# Side-Chain Requirements of a Minibinder to a Sphingomonas DUF6916 Protein

The target was a DUF6916 domain-containing protein from Sphingomonas, or possibly one domain of it: MTDTQPLPRQIKIEEFLPLVDKTFEVHCDPRNVHLTLIKAIPGRQRAFDDRPPFTLIFHSTPDILLVDGLYVMKSAGFGPDSIFIAPTVAAPGAAPGYYYQAVFN

The starting design was a 91-residue minibinder: SEEEDRFIEAALEGGQGYAIHVRELPDGTVELHMFFNLRGRRVIVRATIVPRGFRIRFVRVPPDLSPRLLRAVREVVRRKAERVRRYFFGR

This is the structural model for those sequences.
């Protein structure tokens, strides 16, 4: 059983910048899996955003395939927090496996 | 489940679970689309924004969307539409 996520908070890109190339544990059934954070991409900032928007790109080895959804994730100094991820296309020449994006608005 | 809906609601309040597209139309109207993926339940909402306000239309609503999530989606869209209106037409 995964611990309940704490009260909602404003997650910011600065929390992920030091974690690029680090492993995130993703809480899943029947067992937790791991993704690597490859990129944290700042989005176009606009006055109507509650925070500067950003997108995270995660990568998994080919033996791991996640459907889109909300997952509890943690890494050194981050989480556990819930993150929505969805499959995305790999860049040309990318390492084998699957790629996921998390969009923060 | 009620617990899962609470987690999803919290994620929406944190700016997750949806994509936003904003475009300015030739007539000066601003069109906001918000695309929600709530664990396979797809919701599409459009706000048509003019200087004095906006109107919201649910373009797609799955029949099994709970009242809690529907309320959360509507509120997120309302807040974003008002901020977009102020950005383009305010002050």

The site combined the target's N-terminal segment, a loop from Arg46 to Arg51, a strand surface around Leu70 and Phe84, and the C-terminal Asn105. All structures and binding outcomes were computed rather than measured. Each trial modified the best design so far, termed the incumbent, and was compared with it.

## The first strand and its preceding loop

The first trial introduced I20F in the binder's first strand, where Ile20 rested against the target's Asn105. The variant was predicted to associate about as readily as the incumbent and was not retained. Phe20 also reached the target's Arg46 and Phe48, but the added nonpolar contact apparently offered little.

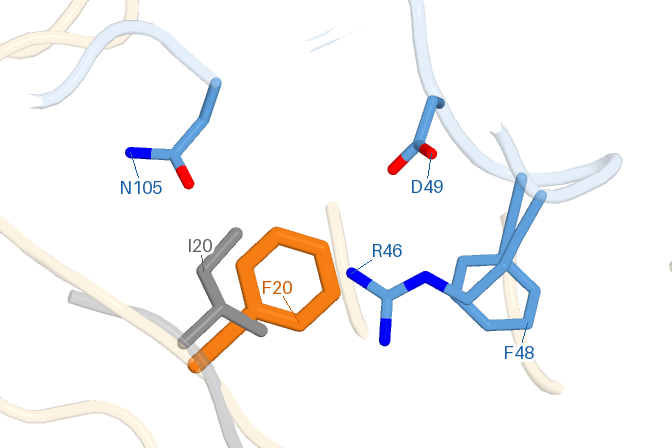
I20F near target Arg46, Phe48 and Asn105, with the old side chain gray, the new one orange and target residues blue. Dashes in these pictures mark polar contacts in a single prediction; the description keeps to bonds found in a majority of the models.

Q16L replaced a loop glutamine that hydrogen-bonded to the target backbone at Ser82 and Phe84 and lay against Phe84 and Phe104. The predicted effect was highly unfavorable, and the complex could not be modelled reliably. Leucine's side chain cannot form hydrogen bonds, which probably explained the loss.

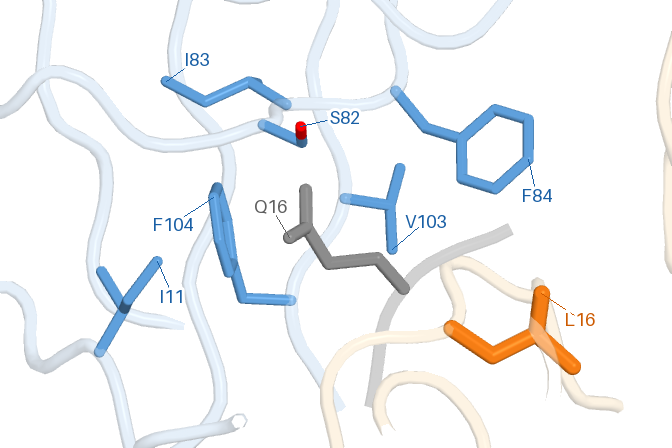
Q16L laid onto the earlier pose, near target Ser82, Phe84 and Phe104.

Q16W+Y18E altered the same glutamine along with Tyr18, which met the target's Asn105 through packing and a backbone hydrogen bond. Predicted binding was far weaker, again without a dependable pose. Either the bulky indole or the lost tyrosine ring could have been responsible.

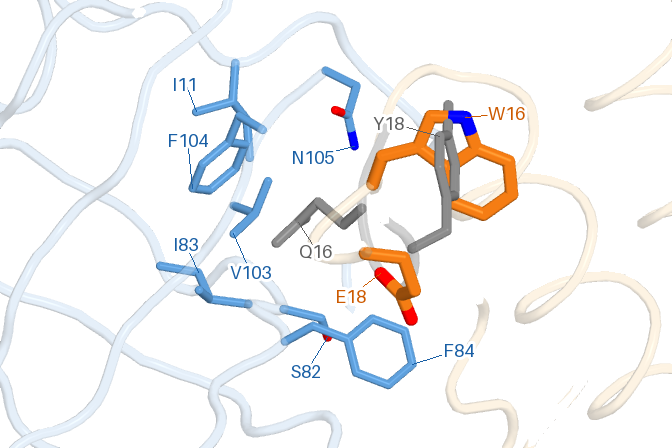
Q16W+Y18E laid onto the earlier pose, near target Phe84, Phe104 and Asn105.

## The first helix and the peripheral charges

G14K added a side chain at the end of the first helix, where the Gly14 backbone hydrogen-bonded to the target's Arg51. For predicted binding it was very harmful, leaving the binder's placement uncertain. A positive charge may have been unwelcome near the target's Arg9 and Arg51.

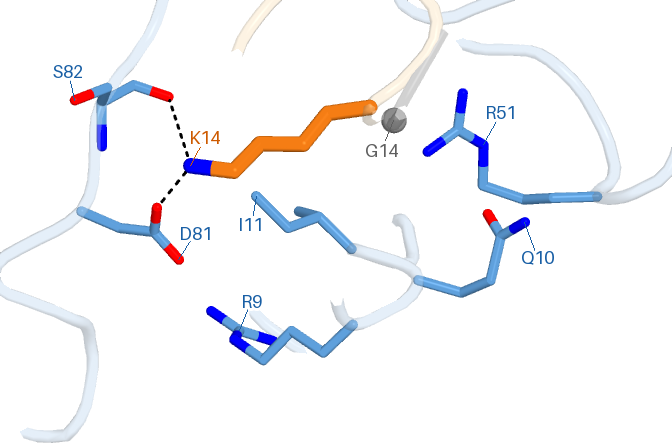
G14K near target Arg9, Gln10 and Arg51.

E13Q neutralized a neighboring glutamate that only grazed the target's Pro8. The variant was expected to associate about as readily as the incumbent, which stood. Gln13 settled against Pro8 while the binder's Arg83 stopped packing against target Phe48. The charge at position 13 seemed unimportant.

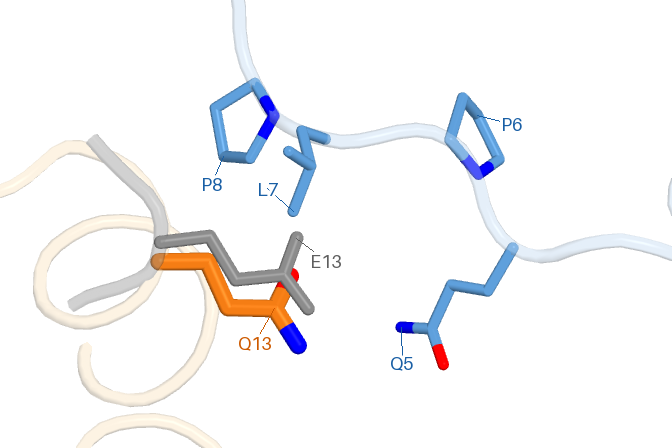
E13Q near target Leu7 and Pro8.

Q16E+R83Q changed the loop glutamine and Arg83 of the second helix, which touched the target's Phe48, hydrogen-bonded to the backbone there and at Asp49, and formed a salt bridge with Asp50. The computed effect was strongly unfavorable, and no credible complex emerged. Glutamate lacks the amide's hydrogen-bond donor and glutamine cannot form a salt bridge, so either substitution might have contributed.

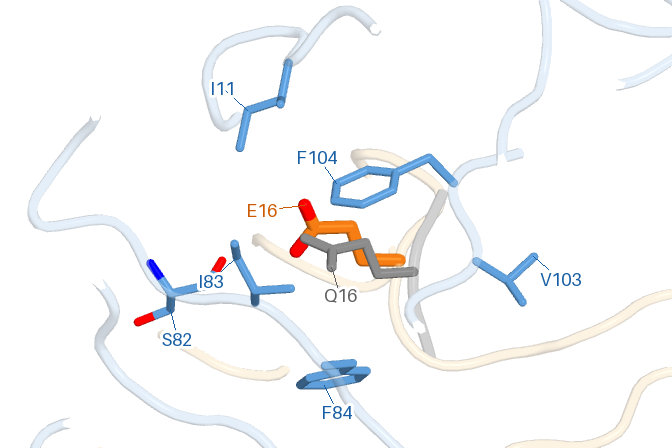
Q16E near target Ser82, Phe84 and Phe104.

G14K+R83K placed lysines at the positions facing the target's Arg51 and Asp50, respectively. Modelled binding was much weaker, with no trustworthy arrangement of the chains. Because G14K had done this alone, the trial revealed little about Lys83.

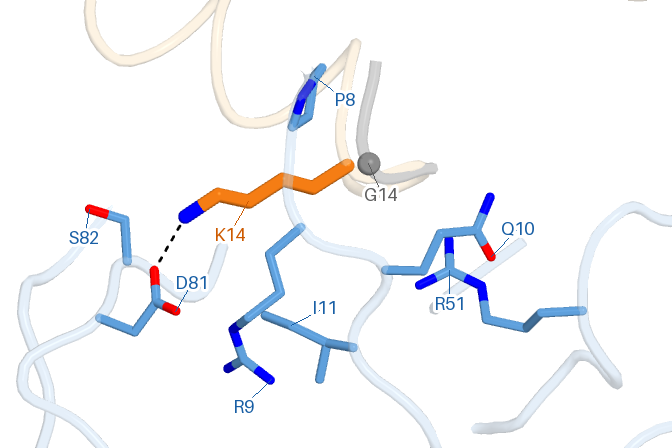
G14K near target Arg9, Arg51 and Asp81.

R42K exchanged a third-strand arginine that had no persistent target contact. For predicted binding it was inconsequential, and it was not kept. Lys42 likewise made no lasting contact, consistent with a charge-preserving exchange at the periphery.

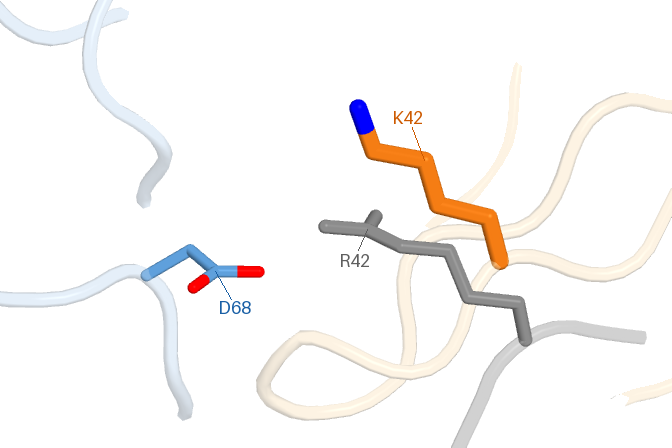
R42K shown with target Asp68.

## The helix end and the target's N-terminal segment

G14Y put an aromatic ring on the glycine whose backbone bonded to the target's Arg51. The variant was predicted to associate far more readily and became the incumbent. Tyr14 gave up that bond and lay along the target's Pro8, Arg9 and Gln10, while the binder's Phe7 and Ala10 gained contacts with the same segment. A broad, uncharged ring probably helped hold this stretch against the helix.

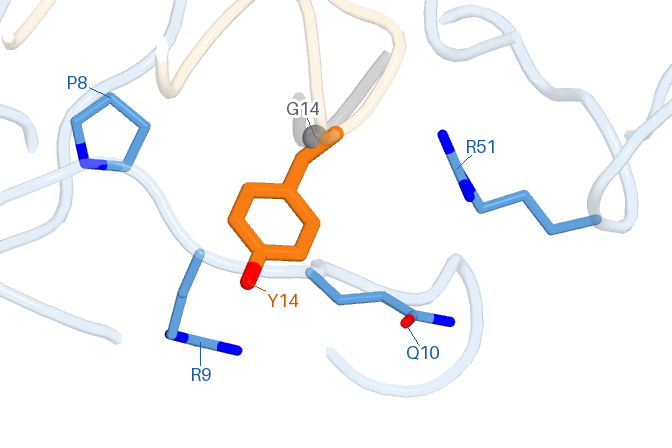
G14Y near target Pro8, Arg9, Gln10 and Arg51.

Y14N+Y87H replaced that tyrosine and Tyr87, which covered the target's Ala47 and Phe48. The predicted effect was unfavorable. His87 kept the same partners, whereas Asn14 touched target Arg9 and hydrogen-bonded to Pro8, Gln10 and Arg51. The binder's Phe7 lost target Pro8, and its Ala10 lost target Leu7. Polar bonds may have been a poor exchange for ring packing, although His87 could have shared responsibility.

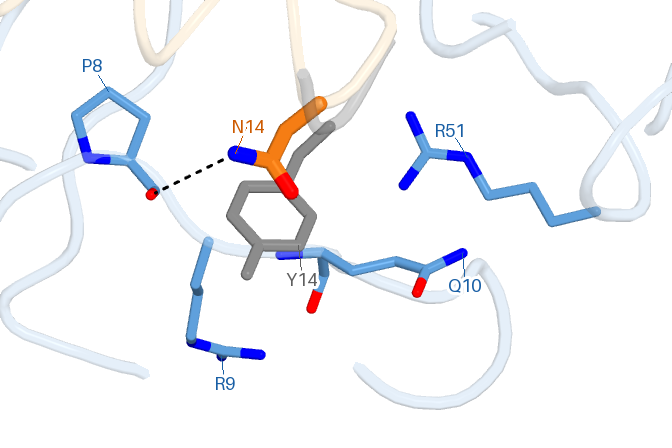
Y14N near target Pro8, Arg9, Gln10 and Arg51.

G15N altered the loop glycine whose backbone hydrogen-bonded to the target's Asn105. Binding was computed to be far weaker. Asn15 preserved the backbone pairing and added bonds to the target's Asp50 and Arg51, but the first helix lost contacts with target Leu7 and Pro8. The turn may have needed glycine's small size or conformational freedom.

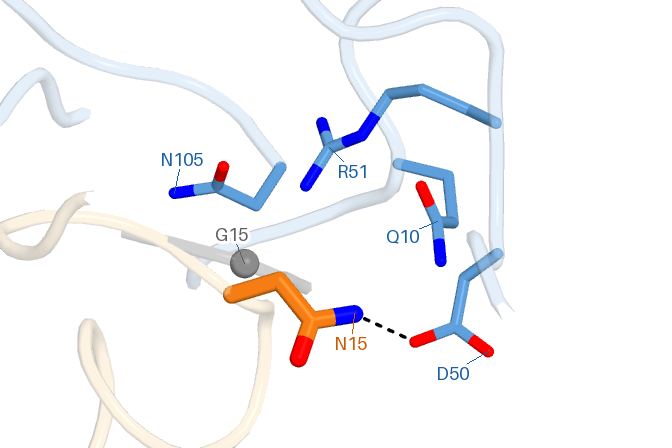
G15N near target Asp50, Arg51 and Asn105.

## The Arg46 loop and the face of the first helix

I20D introduced a carboxylate where isoleucine rested against the target's Asn105. For predicted binding it was beneficial, and it was carried forward. Asp20 formed a salt bridge with the target's Arg46 and hydrogen-bonded to Asn105. The pose shifted, taking the binder's Phe7 from the target's N-terminal segment to Phe84. Charge pairing plausibly supplied what the larger hydrophobe, Phe20, had not.

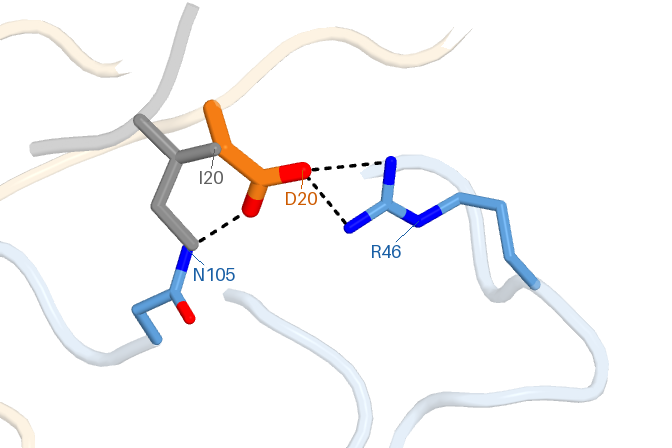
I20D near target Arg46 and Asn105.

F7L+R83K changed Phe7, now against the target's Phe84, and Arg83, still paired with target Asp50. This variant was predicted to associate more readily and replaced the incumbent. The pose moved again: the binder's Leu7 met the target's Gln5 and Leu7, its Ala10 and Ala11 gained contact with target Pro8, and Lys83 maintained the salt bridge. A smaller hydrophobe may have seated the helix better, but this trial could not separate the substitutions.

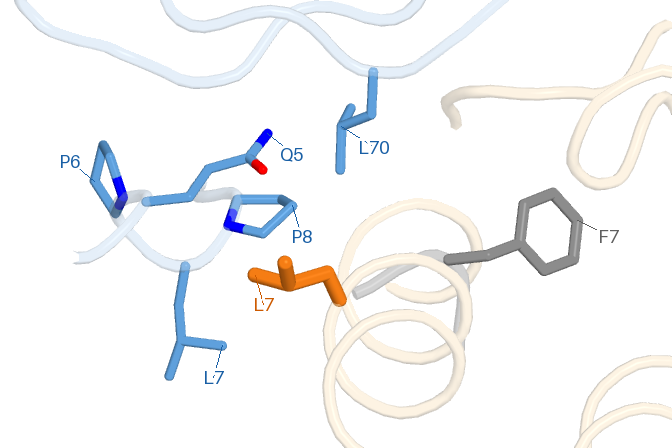
F7L near target Gln5, Leu7 and Pro8, with the old binder laid onto the new pose.

L7R made the binder's contact with target Gln5 and Leu7 a charged one. The modelled effect was unfavorable. Arg7 hydrogen-bonded to Gln5 and touched target Leu70 but left target Leu7, while the binder's Asn37 lost its contacts with target Asp68 and Phe84. This largely nonpolar patch appeared to suit leucine better.

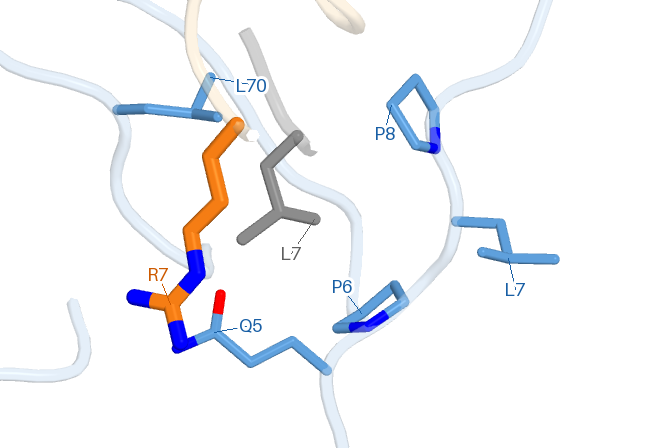
L7R near target Gln5, Leu7 and Leu70.

A10K+A11M enlarged the alanines that together contacted the target's Leu7, Pro8 and Leu70. Predicted binding was much weaker. Lys10 reached the target's Leu70 and Ser82 and formed a salt bridge with Asp81, but Met11 found no stable partner, and the binder's Leu7 left the N-terminal segment. One or both longer side chains probably prevented the helix from lying close.

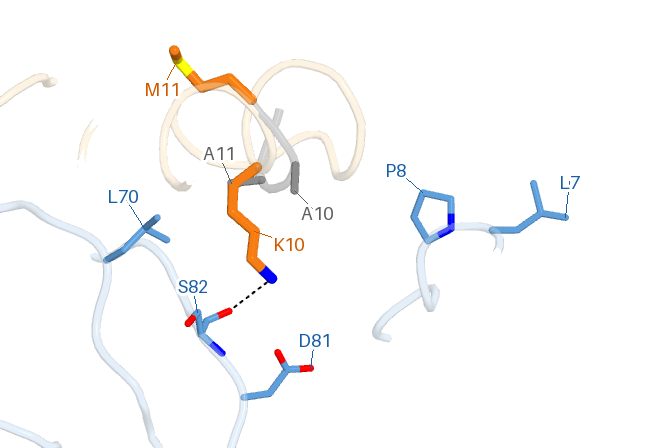
A10K+A11M near target Pro8, Leu70, Asp81 and Ser82.

## The polar anchors and their surroundings

Q16N+D20E shortened the glutamine bonded to the target's Ser82 and Phe84 backbone and lengthened the aspartate paired with target Arg46. For predicted binding the pair was harmful. Asn16 bonded to the target backbone at Phe84 and Val103, abandoning Ser82. Glu20 kept the salt bridge but approached the like charge of target Asp49. Side-chain length may have mattered at either position.

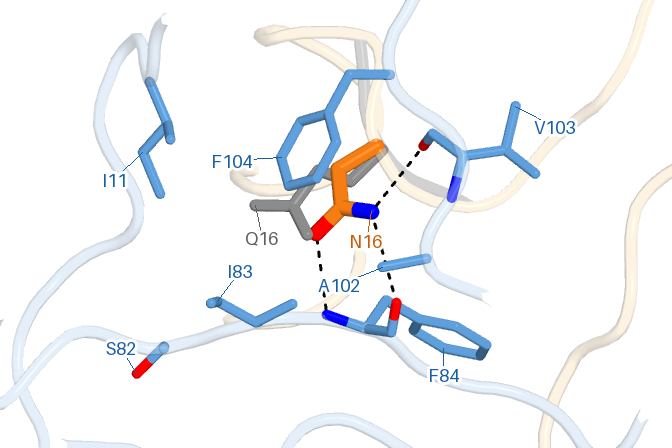
Q16N near target Ser82, Phe84, Val103 and Phe104.

F88M replaced a second-helix phenylalanine that lay against the target's Phe48. The variant was expected to associate less readily than the incumbent. Met88 made only marginal contact with Phe48, suggesting that a flexible chain could not reproduce the packing between aromatic rings.

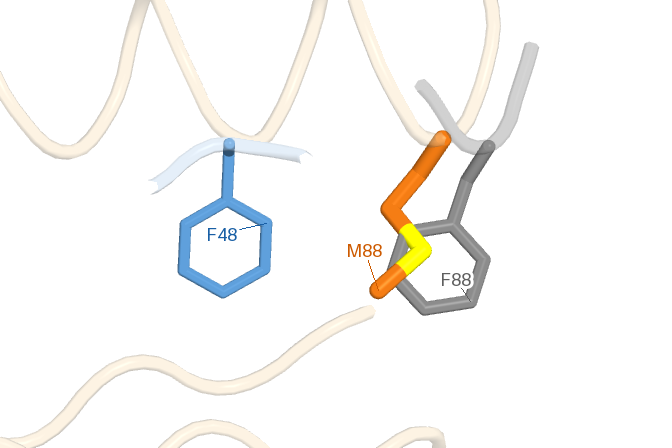
F88M near target Phe48.

Y14R exchanged the ring spanning the target's Pro8, Arg9 and Gln10 for a cation. The predicted effect was highly unfavorable. Arg14 formed a salt bridge with the target's Asp81 and a backbone bond to Arg51, but the ring's packing vanished, and the binder's Leu7 and Ala10 lost N-terminal contacts. As with lysine, a long positive side chain seemed ill suited here.

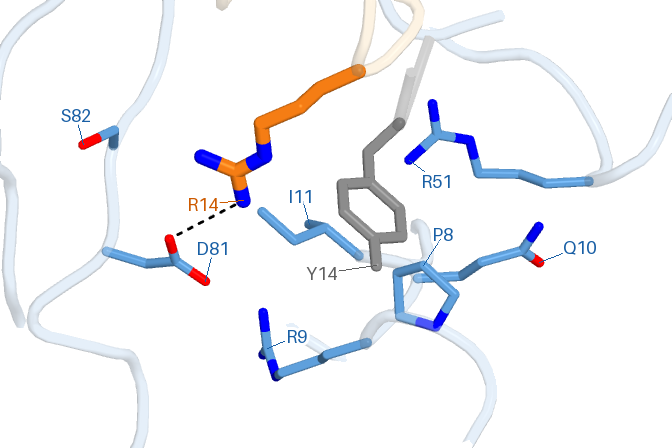
Y14R near target Pro8, Arg9, Arg51 and Asp81.

K83R restored arginine where lysine packed against the target's Asp50 and formed a salt bridge with it. Computed binding was about the same, and the incumbent stood. Arg83 still touched Asp50, though without the salt bridge. This indifference suggested that the gain from F7L+R83K had come mainly from Leu7.

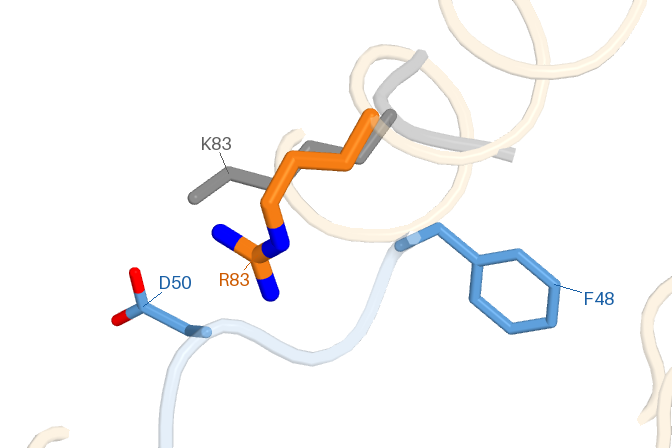
K83R near target Phe48 and Asp50.

## What the predictions favor

The best design carried F7L+G14Y+I20D+R83K and was predicted to bind far better than the starting design, with a confidently modelled interface: SEEEDRLIEAALEYGQGYADHVRELPDGTVELHMFFNLRGRRVIVRATIVPRGFRIRFVRVPPDLSPRLLRAVREVVRRKAEKVRRYFFGR

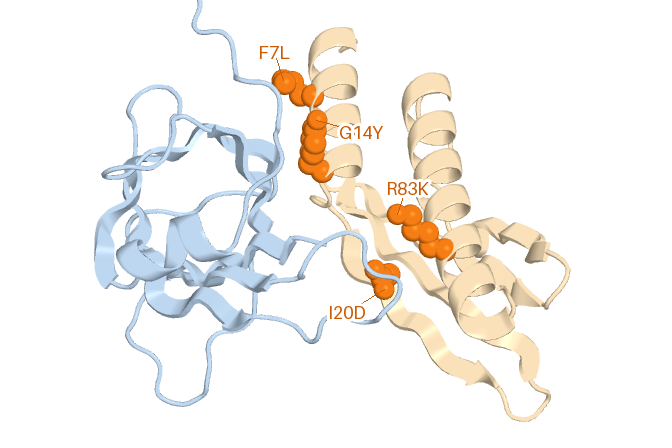
The final complex, with the target pale blue, the binder pale orange and side chains that differ from the start as orange spheres.

Along the target's N-terminal segment, the predictions favored close packing by the binder's first helix: leucine at position 7, alanines at 10 and 11 (tested only together), and tyrosine at 14. In the following loop, they favored Gly15, whose backbone paired with target Asn105, and Gln16, whose amide reached the target backbone at Ser82 and Phe84.

At the target's Arg46 loop, the preferred binder offered aspartate at position 20 to Arg46 and surrounded Phe48 with nonpolar side chains, including Val22, Val84, Tyr87 and especially the aromatic Phe88. Lysine and arginine served comparably at position 83, opposite target Asp50, and positions 13 and 42 tolerated conservative substitutions.

The predictions argued against positive charges at binder positions 7 and 14, added bulk at 10 and 11 together, asparagine at 15, and loss of the amide at 16. New hydrogen bonds or salt bridges did not make a design better in themselves, and several variants that gained them while loosening the first helix's packing were predicted to bind less well.